The target is an anti-sigma factor antagonist from a Planctomycetales bacterium, or possibly one domain of it.

Target sequence: MTDYQRFDVRKSGEITIVDVKAKELSELDYQEQLRDELTDLVATTSPQRLVLSLKSVEFMGSNAIGILVDVRKAVHEYGGQLILCDLQRNVRMSFKVLNLEGTLFKICDTESEALNAFA

Starting nanobody (numbered sequentially, not by an antibody scheme): QVQLQESGGGLVQPGGSLRLSCAASGSDSIILVMGWYRQAPGKQRELVAAISIEGVTNYADSVKGRFTISRDNAKNTVYLQMNSLKPEDTAVYYCTAVRLSDLEIYWGQGTQVTVSS

Computed backbone of the complex, before any changes:
Amino acid sequence: MTDYQRFDVRKSGEITIVDVKAKELSELDYQEQLRDELTDLVATTSPQRLVLSLKSVEFMGSNAIGILVDVRKAVHEYGGQLILCDLQRNVRMSFKVLNLEGTLFKICDTESEALNAFA
Amino acid sequence: QVQLQESGGGLVQPGGSLRLSCAASGSDSIILVMGWYRQAPGKQRELVAAISIEGVTNYADSVKGRFTISRDNAKNTVYLQMNSLKPEDTAVYYCTAVRLSDLEIYWGQGTQVTVSS
């Protein structure tokens, strides 16, 4: 099991759950380490059902959103599905104003809803 | 930066149809999402429809079943087929694009659609 610094990995049945640790996703070095670690997880484990929980994240700049777009693309390329959950209101609004919710990202209020959305 | 050029607006009778087109140029990066907004006089600008690079669509409830959004990724062009037009659809229609490299919304100049007897 690879121990990542920027997130924790959990399992619920065949679903992989990633808990992003950051309070703010605004510093470039932190964001690039997050990109590298998410890329590694996806490349080495190819999860078919992936949930990213952003419960701790209070701020998410455009570079961080771009990282998630790239992760989604990688997951989609091997036929997997990505769902985001636990977004705080201001973070979720950023996805809405960019028209990313409902077009690129499935976003659920809670982890429980996200786990059920694959069924 | 991204330049958006709308076409296809005009005057049409109730129940008629129009097809809007919008071509994006000047982008050095993938355009993730294209879409259409509209603004009637005295009202707030509202989303009409959006479509991702992969063809996943999102429609406002007021146009669902009557309007169809589509895109041609090779041409970076988005279309809005508007059927069964109503006087309530009268507005300036704005094309939008979201570019991957900066994740900002770019706006066209707008094209007038008028539904009137």
């Amino acid at each position: 099991m690879t121990d990542y610094q920027r997130f924790d990995v959990r399992k619920s049945g065949e679903i992989t759950i990633v808990d992003v640790k950051a309070k703010e996703l605004s510093e470039l070095d932190y964001q690039e380490q997050l990109r590298d670690e998410l890329t590694d997880l996806v490349a080495t484990t190819s999860p078919q059902r992936l949930v990213l929980s952003l419960k701790s994240v209070e701020f998410m700049g455009s570079n961080a959103i771009g990282i998630l777009v790239d992760v989604r693309k990688a997951v989609h390329e091997y036929g997997g599905q990505l769902i985001l959950c636990d977004l705080q209101r201001n973070v979720r609004m950023s996805f809405k104003v960019l028209n990313l919710e409902g077009t690129l990202f499935k976003i659920c209020d809670t982890e429980s809803e996200a786990l059920n959305a694959f069924a | 930066q991204v330049q958006l050029q709308e076409s296809g607006g005009g005057l049409v009778q109730p129940g008629g149809s129009l097809r809007l087109s919008c071509a994006a140029s000047g982008s050095d990066s993938i355009i993730l999402v294209m879409g259409w907004y509209r603004q009637a006089p005295g009202k707030q600008r509202e989303l009409v429809a959006a479509i991702s690079i992969e063809g996943v669509t999102n429609y406002a409830d007021s146009v669902k079943g009557r309007f169809t959004i589509s895109r041609d990724n090779a041409k970076n062009t988005v279309y809005l087929q508007m059927n069964s037009l109503k006087p309530e659809d009268t507005a300036v229609y704005y094309c939008t694009a979201v570019r991957l490299s900066d994740l900002e919304i770019y706006w066209g100049q707008g094209t007038q659609v008028t539904v009137s007897s």

All structures and binding outcomes here are computer predictions, not measurements.

## Variant 1: L103R

L103R scores far below the starting sequence. The nanobody's Leu103, in CDR3, rests against Ser62 and Ile65 on a target helix, and with arginine the model cannot place the nanobody reliably. A long, charged side chain probably suits this partly hydrophobic patch poorly.

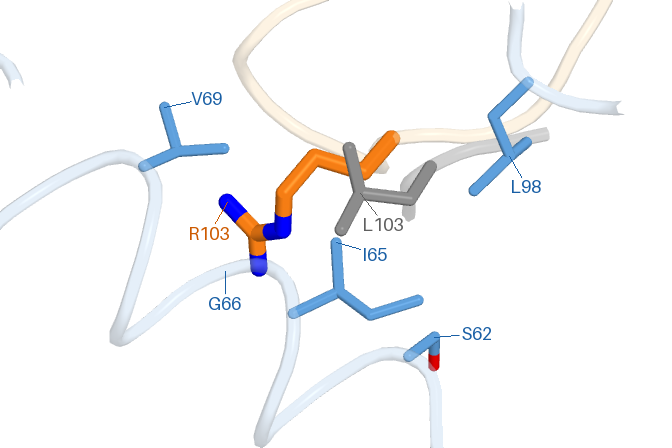
L103R near target Ser62 and Ile65, with the old side chain gray, the new one orange and target residues blue. These views use one predicted model apiece and draw its polar contacts as dashes; the discussion ignores those that don't recur across predictions.

## Variant 2: L32F and S52N

Together, L32F and S52N make the modelled interaction much weaker. In the parent sequence, CDR1 Leu32 touches target Val69 and Leu104, while CDR2 Ser52 meets target Thr103. Both replacements are larger and may crowd these sites, but the predicted complex is too uncertain to show that, and either could be responsible.

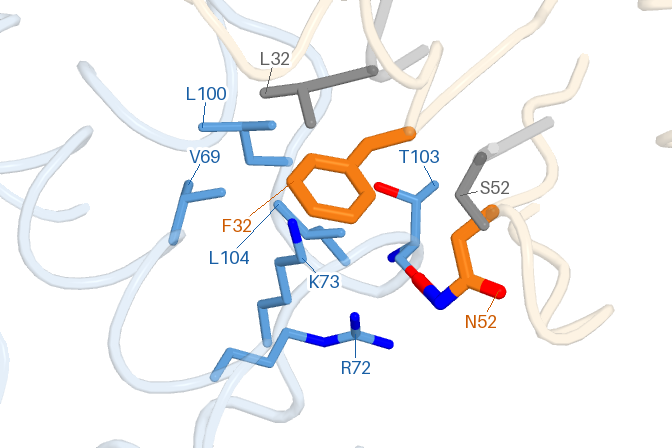
L32F and S52N with target Val69, Thr103 and Leu104.

## Variant 3: V56I

V56I leaves the predicted interaction essentially unchanged. Valine and isoleucine at this CDR2 position both lie against target Thr103. The extra carbon finds no new partner, and the parent sequence keeps valine.

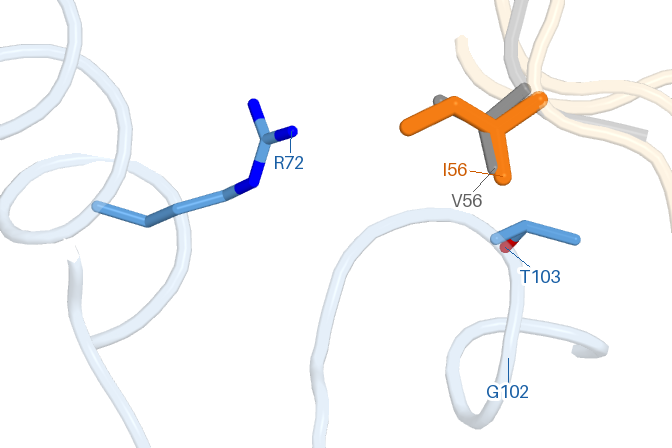
V56I beside target Gly102 and Thr103.

## Variant 4: V33N

The calculation strongly disfavors V33N. CDR1 Val33 contacts target Asn99, and its replacement leaves no dependable binding arrangement. Although two asparagines can hydrogen bond, the result suggests that this position is better served by a nonpolar side chain.

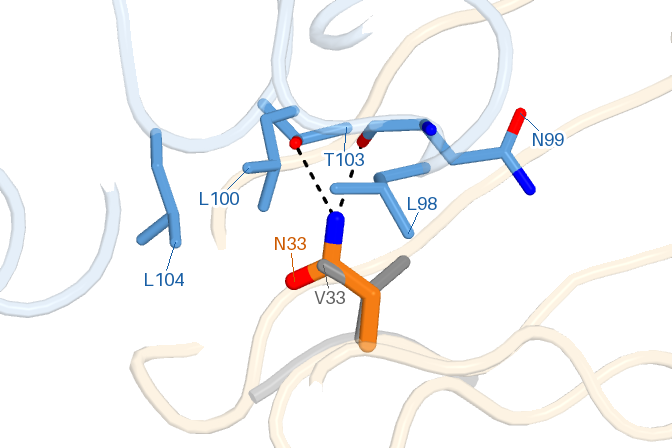
V33N near target Asn99, Thr103 and Leu104.

## Variant 5: L32Q and S52T

The pair L32Q and S52T scores well below the parent sequence, and the nanobody's placement becomes uncertain. Glutamine brings a polar amide to the position facing target Val69 and Leu104, while threonine adds a methyl group where serine meets target Thr103. Lost hydrophobic contact and crowding are both plausible causes.

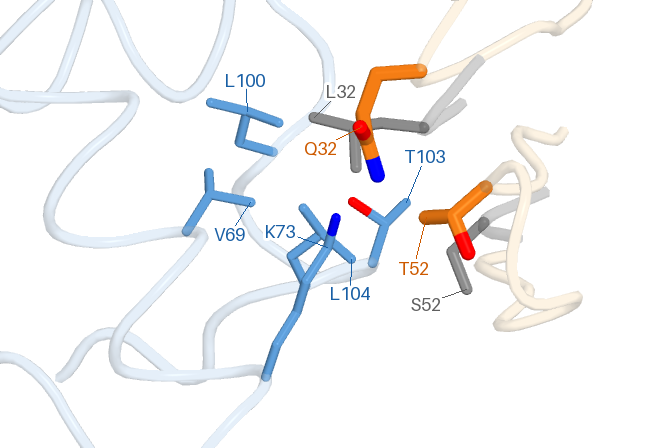
L32Q and S52T with target Val69, Thr103 and Leu104.

## Variant 6: L103N

With L103N, the modelled interaction gets much weaker. As with arginine, the contacts with target Ser62 and Ile65 give way to an unreliable prediction. Asparagine is neutral and close to leucine in size, so the likelier common cause is the loss of leucine's hydrophobic surface.

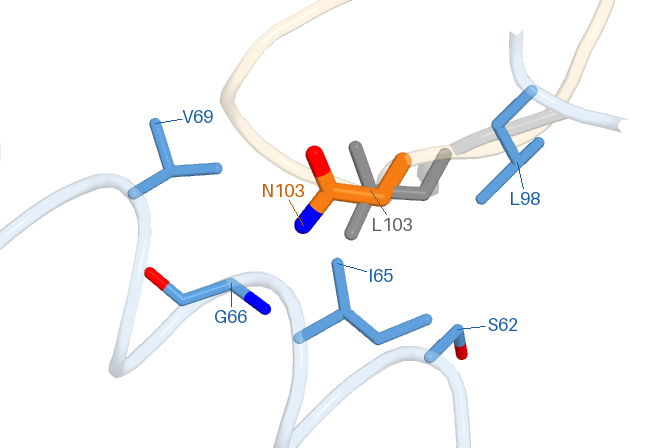
L103N beside target Ser62 and Ile65.

## Variant 7: A50L, S52D and L100Q

Combining A50L, S52D and L100Q is heavily disfavored by the calculation. The mutations enlarge the CDR2 alanine touching target Asn99, put a negative charge beside target Thr103, and replace a CDR3 leucine that only grazes target Val69. No credible complex emerges, and the three effects cannot be separated.

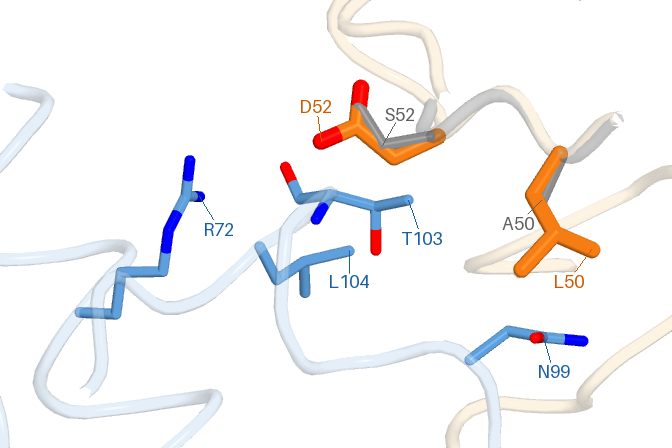
A50L and S52D, overlaid on the parent complex, near target Asn99 and Thr103.

## Variant 8: A50R

A50R alone scores far below the parent sequence. The nanobody's Ala50 meets target Asn99 with just a methyl group, whereas arginine leaves the model without a convincing fit. There may be too little room for a large, charged side chain against this target loop.

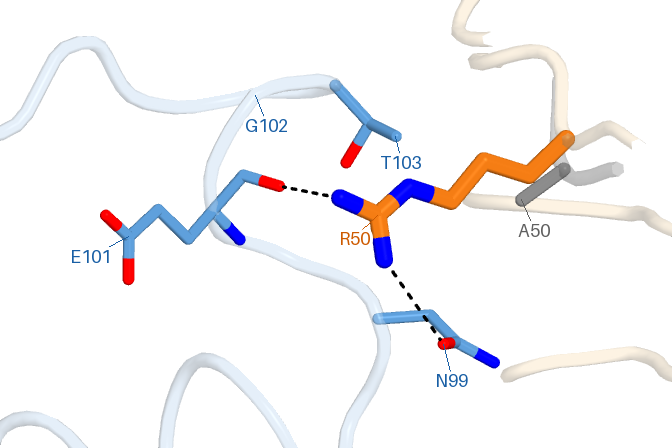
A50R beside target Asn99, Glu101 and Thr103.

## Variant 9: I105R

I105R greatly weakens the modelled interaction. CDR3 Ile105 only brushes target Val97 and Leu98, while arginine hydrogen bonds to the Val97 backbone and to target Asn99. The nanobody's Ser52 also gains a bond to the backbone of target Thr103. These gains do not explain the decline, though removing water from a charged group may cost more than the bonds repay.

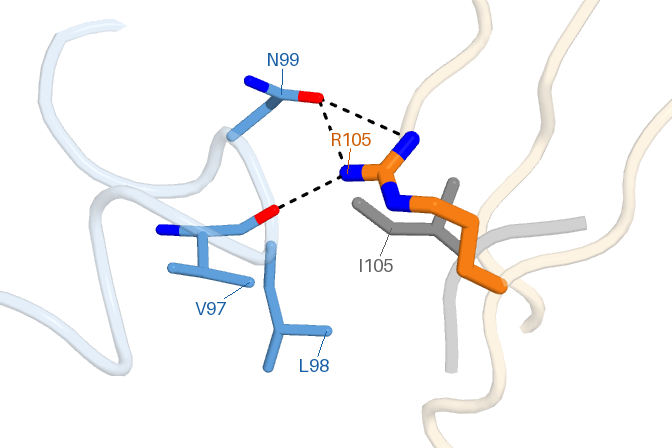
I105R with target Val97, Leu98 and Asn99.

## Variant 10: S52L and D102H

The calculation strongly disfavors S52L with D102H and cannot settle on a binding position. Leucine adds bulk where the nanobody's Ser52 meets target Thr103, and histidine replaces a CDR3 aspartate that hardly reaches target Ser62. Crowding at position 52 is a reasonable suspect, but neither mutation is tested alone.

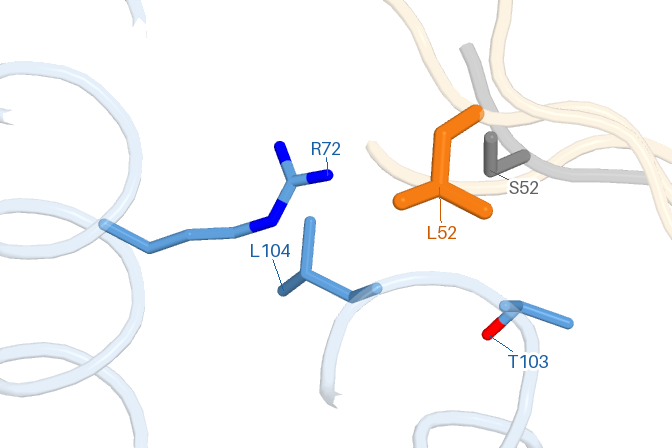
S52L near target Arg72, Thr103 and Leu104.

## Variant 11: L32I, A50Y and L103A

L32I, A50Y and L103A together score far below the parent sequence, with no trustworthy complex. Isoleucine reshapes the side chain facing target Val69 and Leu104, tyrosine puts a large ring by target Asn99, and alanine removes most of the surface offered to target Ser62 and Ile65. Any of these could disturb the fit.

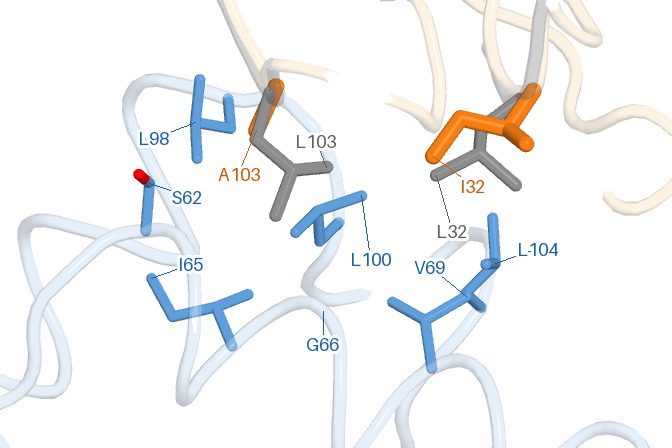
L103A and L32I, overlaid on the parent complex, near target Ile65, Val69 and Leu104.

## Variant 12: A50E and D102N

The modelled interaction is much weaker with A50E and D102N, and its geometry is uncertain. Glutamate adds size and charge beside target Asn99, while asparagine neutralizes a residue in marginal contact with target Ser62. The result fits a need for a small residue at nanobody position 50, although D102N may contribute.

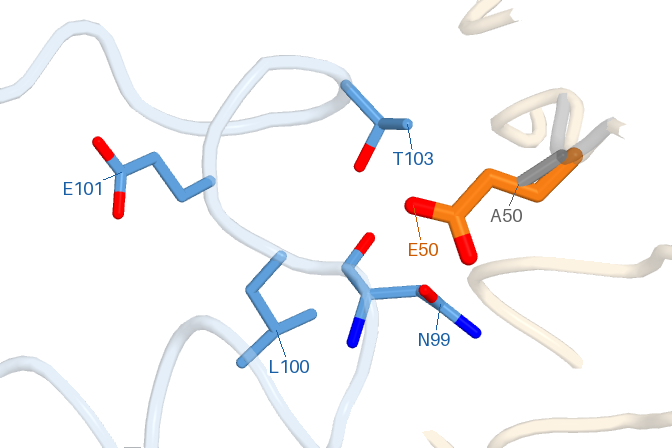
A50E, overlaid on the parent complex, near target Asn99 and Glu101.

## Variant 13: I105Y

I105Y scores well below the parent sequence. Tyrosine makes fuller contact with target Val97 and Leu98 than isoleucine does, and hydrogen bonds to the Val97 backbone and target Asn99. The nanobody's Ser52 again bonds to the backbone of target Thr103. The contacts do not account for the loss, but two large, hydrogen-bonding replacements have now fared similarly, so additional bonds need not mean better predicted binding.

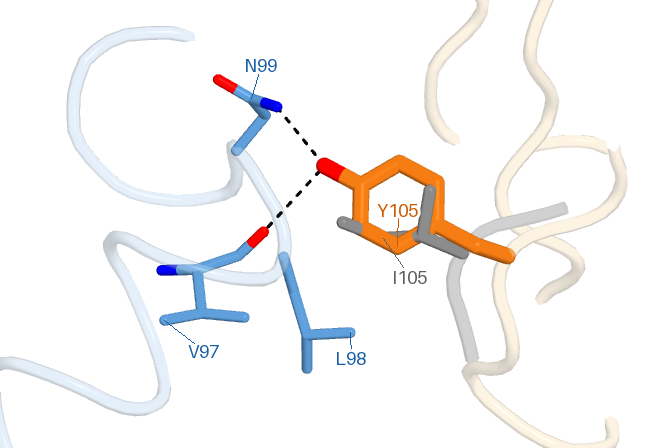
I105Y with target Val97, Leu98 and Asn99.

## Variant 14: V33M and V56T

With V33M and V56T, the modelled interaction gets stronger. Methionine keeps valine's contact with target Asn99 and extends to target Leu100, Thr103 and Leu104. Threonine, similar to valine in shape, stays against Thr103 and adds a hydrogen bond to its backbone. Elsewhere in the nanobody, Ile105 settles against target Val97 and Ser52 loses its Thr103 contact. Broader packing, the new bond or both could explain the gain, and this variant becomes the parent sequence.

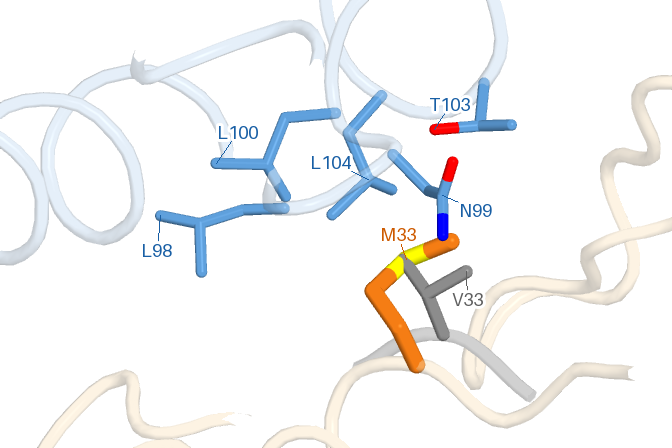
V33M with target Asn99, Leu100, Thr103 and Leu104.

## Variant 15: T56Y

T56Y scores far below the new parent sequence. Tyrosine still touches target Thr103 but loses threonine's hydrogen bond to its backbone. That loss may matter, though valine and isoleucine also lack the bond, so the ring may additionally be too bulky for a site that accepts compact, branched residues.

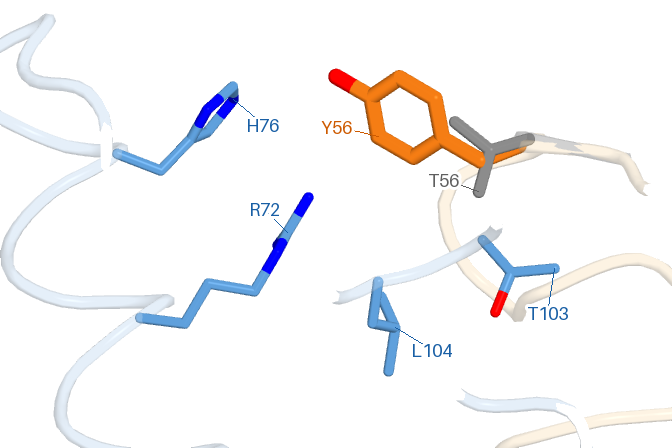
T56Y near target Arg72, His76 and Thr103.

## Variant 16: L100R

L100R is favored by the calculation. In the parent sequence, the nanobody's Leu100 lies against target Val69. Arginine forms a salt bridge with target Asp70, contacts target Gly66 and hydrogen bonds to its backbone. These interactions apparently outweigh any repulsion from nearby target Arg35, and unlike the earlier arginines this one has an identifiable acidic partner. L100R joins the parent sequence.

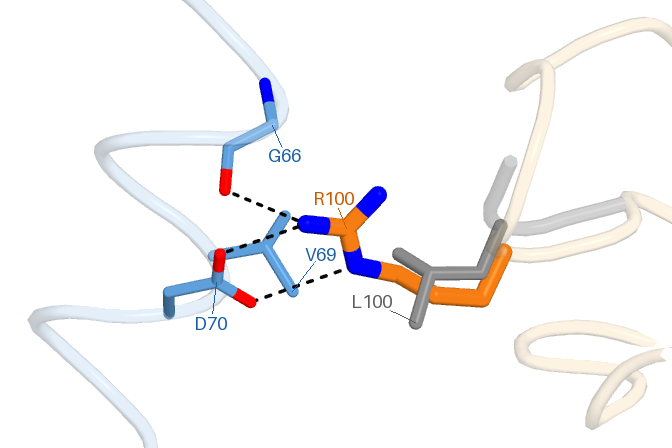
L100R with target Gly66, Val69 and Asp70.

## Variant 17: S52K

S52K makes the modelled interaction much weaker. The nanobody's Ser52 now rests against target Leu104, and with lysine the complex is no longer predicted reliably. This mutation is tested alone, so it supports the inference that position 52 has little room for a long, charged side chain.

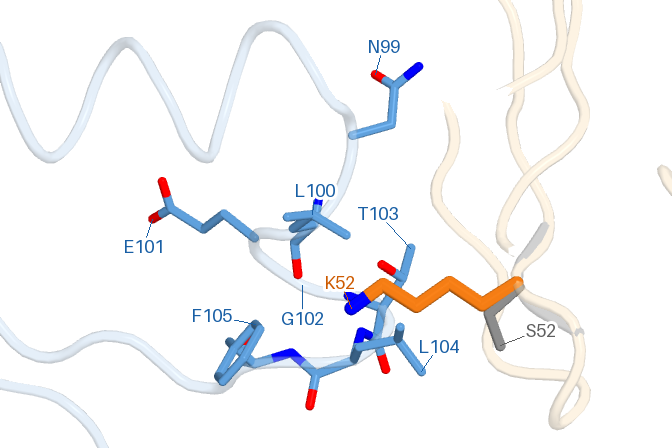
S52K, overlaid on the parent complex, near target Thr103 and Leu104.

## Variant 18: L32F and N58D

L32F paired with N58D scores far below the parent sequence and leaves the nanobody's position in doubt. Phenylalanine may again fit poorly against target Val69 and Leu104. However, CDR2 Asn58 lightly touches target Glu101 and Thr103, so an aspartate there could also be repelled by the glutamate.

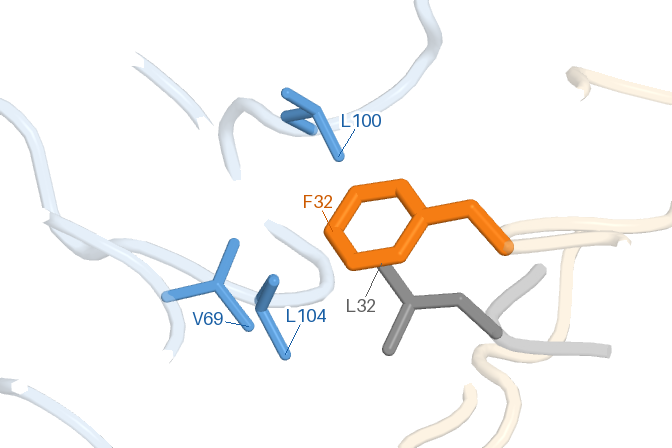
L32F with target Val69, Leu100 and Leu104.

## Variant 19: M33V, I53D and I105L

The combination of M33V, I53D and I105L scores above the parent sequence. The restored valine retains contact with target Thr103 and Leu104 but gives up target Asn99 and Leu100. In CDR2, Ile53 has no consistent partner, whereas aspartate lightly touches target Arg72 and Leu104 and may benefit from the arginine's charge. Leucine at 105 only skims target Val97, Leu98 and Asn99, where isoleucine sat more firmly against the first two.

Other nanobody residues adjust as well. Framework Tyr37 gains packing against target Asn99, Glu54 hydrogen bonds to target His76, Ser52 shifts from target Leu104 back to Thr103, and Thr56 loses its backbone hydrogen bond. No single mutation can be credited, and all three are carried forward.

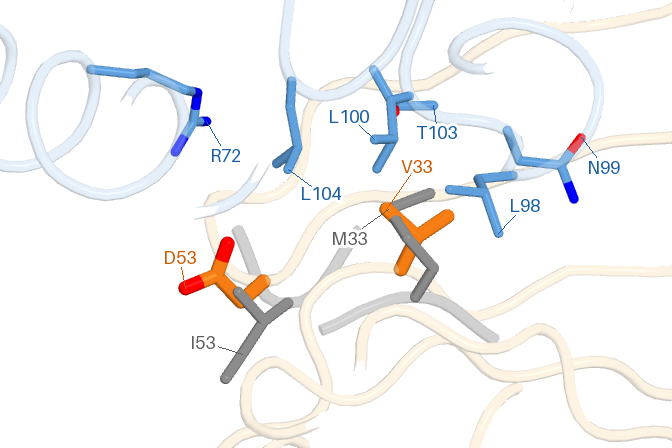
M33V and I53D near target Arg72, Thr103 and Leu104.

## What the predictions favor

Variant 19 is the best design overall, scoring far above the start with a confidently predicted interface. Its net mutations are I53D, V56T, L100R and I105L.

Final sequence: QVQLQESGGGLVQPGGSLRLSCAASGSDSIILVMGWYRQAPGKQRELVAAISDEGTTNYADSVKGRFTISRDNAKNTVYLQMNSLKPEDTAVYYCTAVRRSDLELYWGQGTQVTVSS

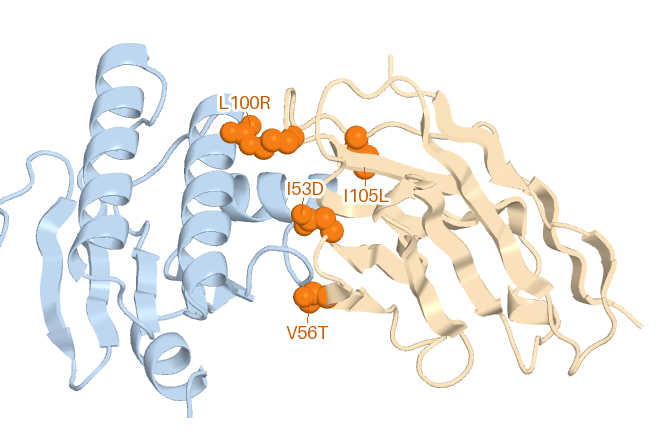
The final complex, with the target pale blue, the nanobody pale orange and side chains that differ from the start as orange spheres.

On the target's helices, the predictions favor aliphatic nanobody residues: Leu103 against Ser62 and Ile65, Val98 against Leu98, and Leu32 between Val69 and the loop residue Leu104. Both polar replacements tested alone at nanobody position 103 are disfavored. Position 32 is only varied alongside other mutations, so the case for leucine there is less direct.

Against the target loop from Asn99 to Leu104, the favored nanobody residues are small at 50 and 52, nonpolar at 33, and compact and branched at 56. The nanobody's Tyr37 hydrogen bonds to target Asn99, and its Asn58 contacts target Gly102.

Charge appears most useful where it has a partner. The nanobody's Arg100 pairs with target Asp70, the only improvement traced to a single mutation, and its Glu54 pairs with target Arg72 while bonding to His76. Asp53 may complement the same arginine.

The predictions argue against bulk or charge at nanobody positions 50 and 52, polar residues at 33 and 103, and tyrosine at 56. At 105, they favor isoleucine or leucine over arginine or tyrosine, even though the larger residues form new hydrogen bonds.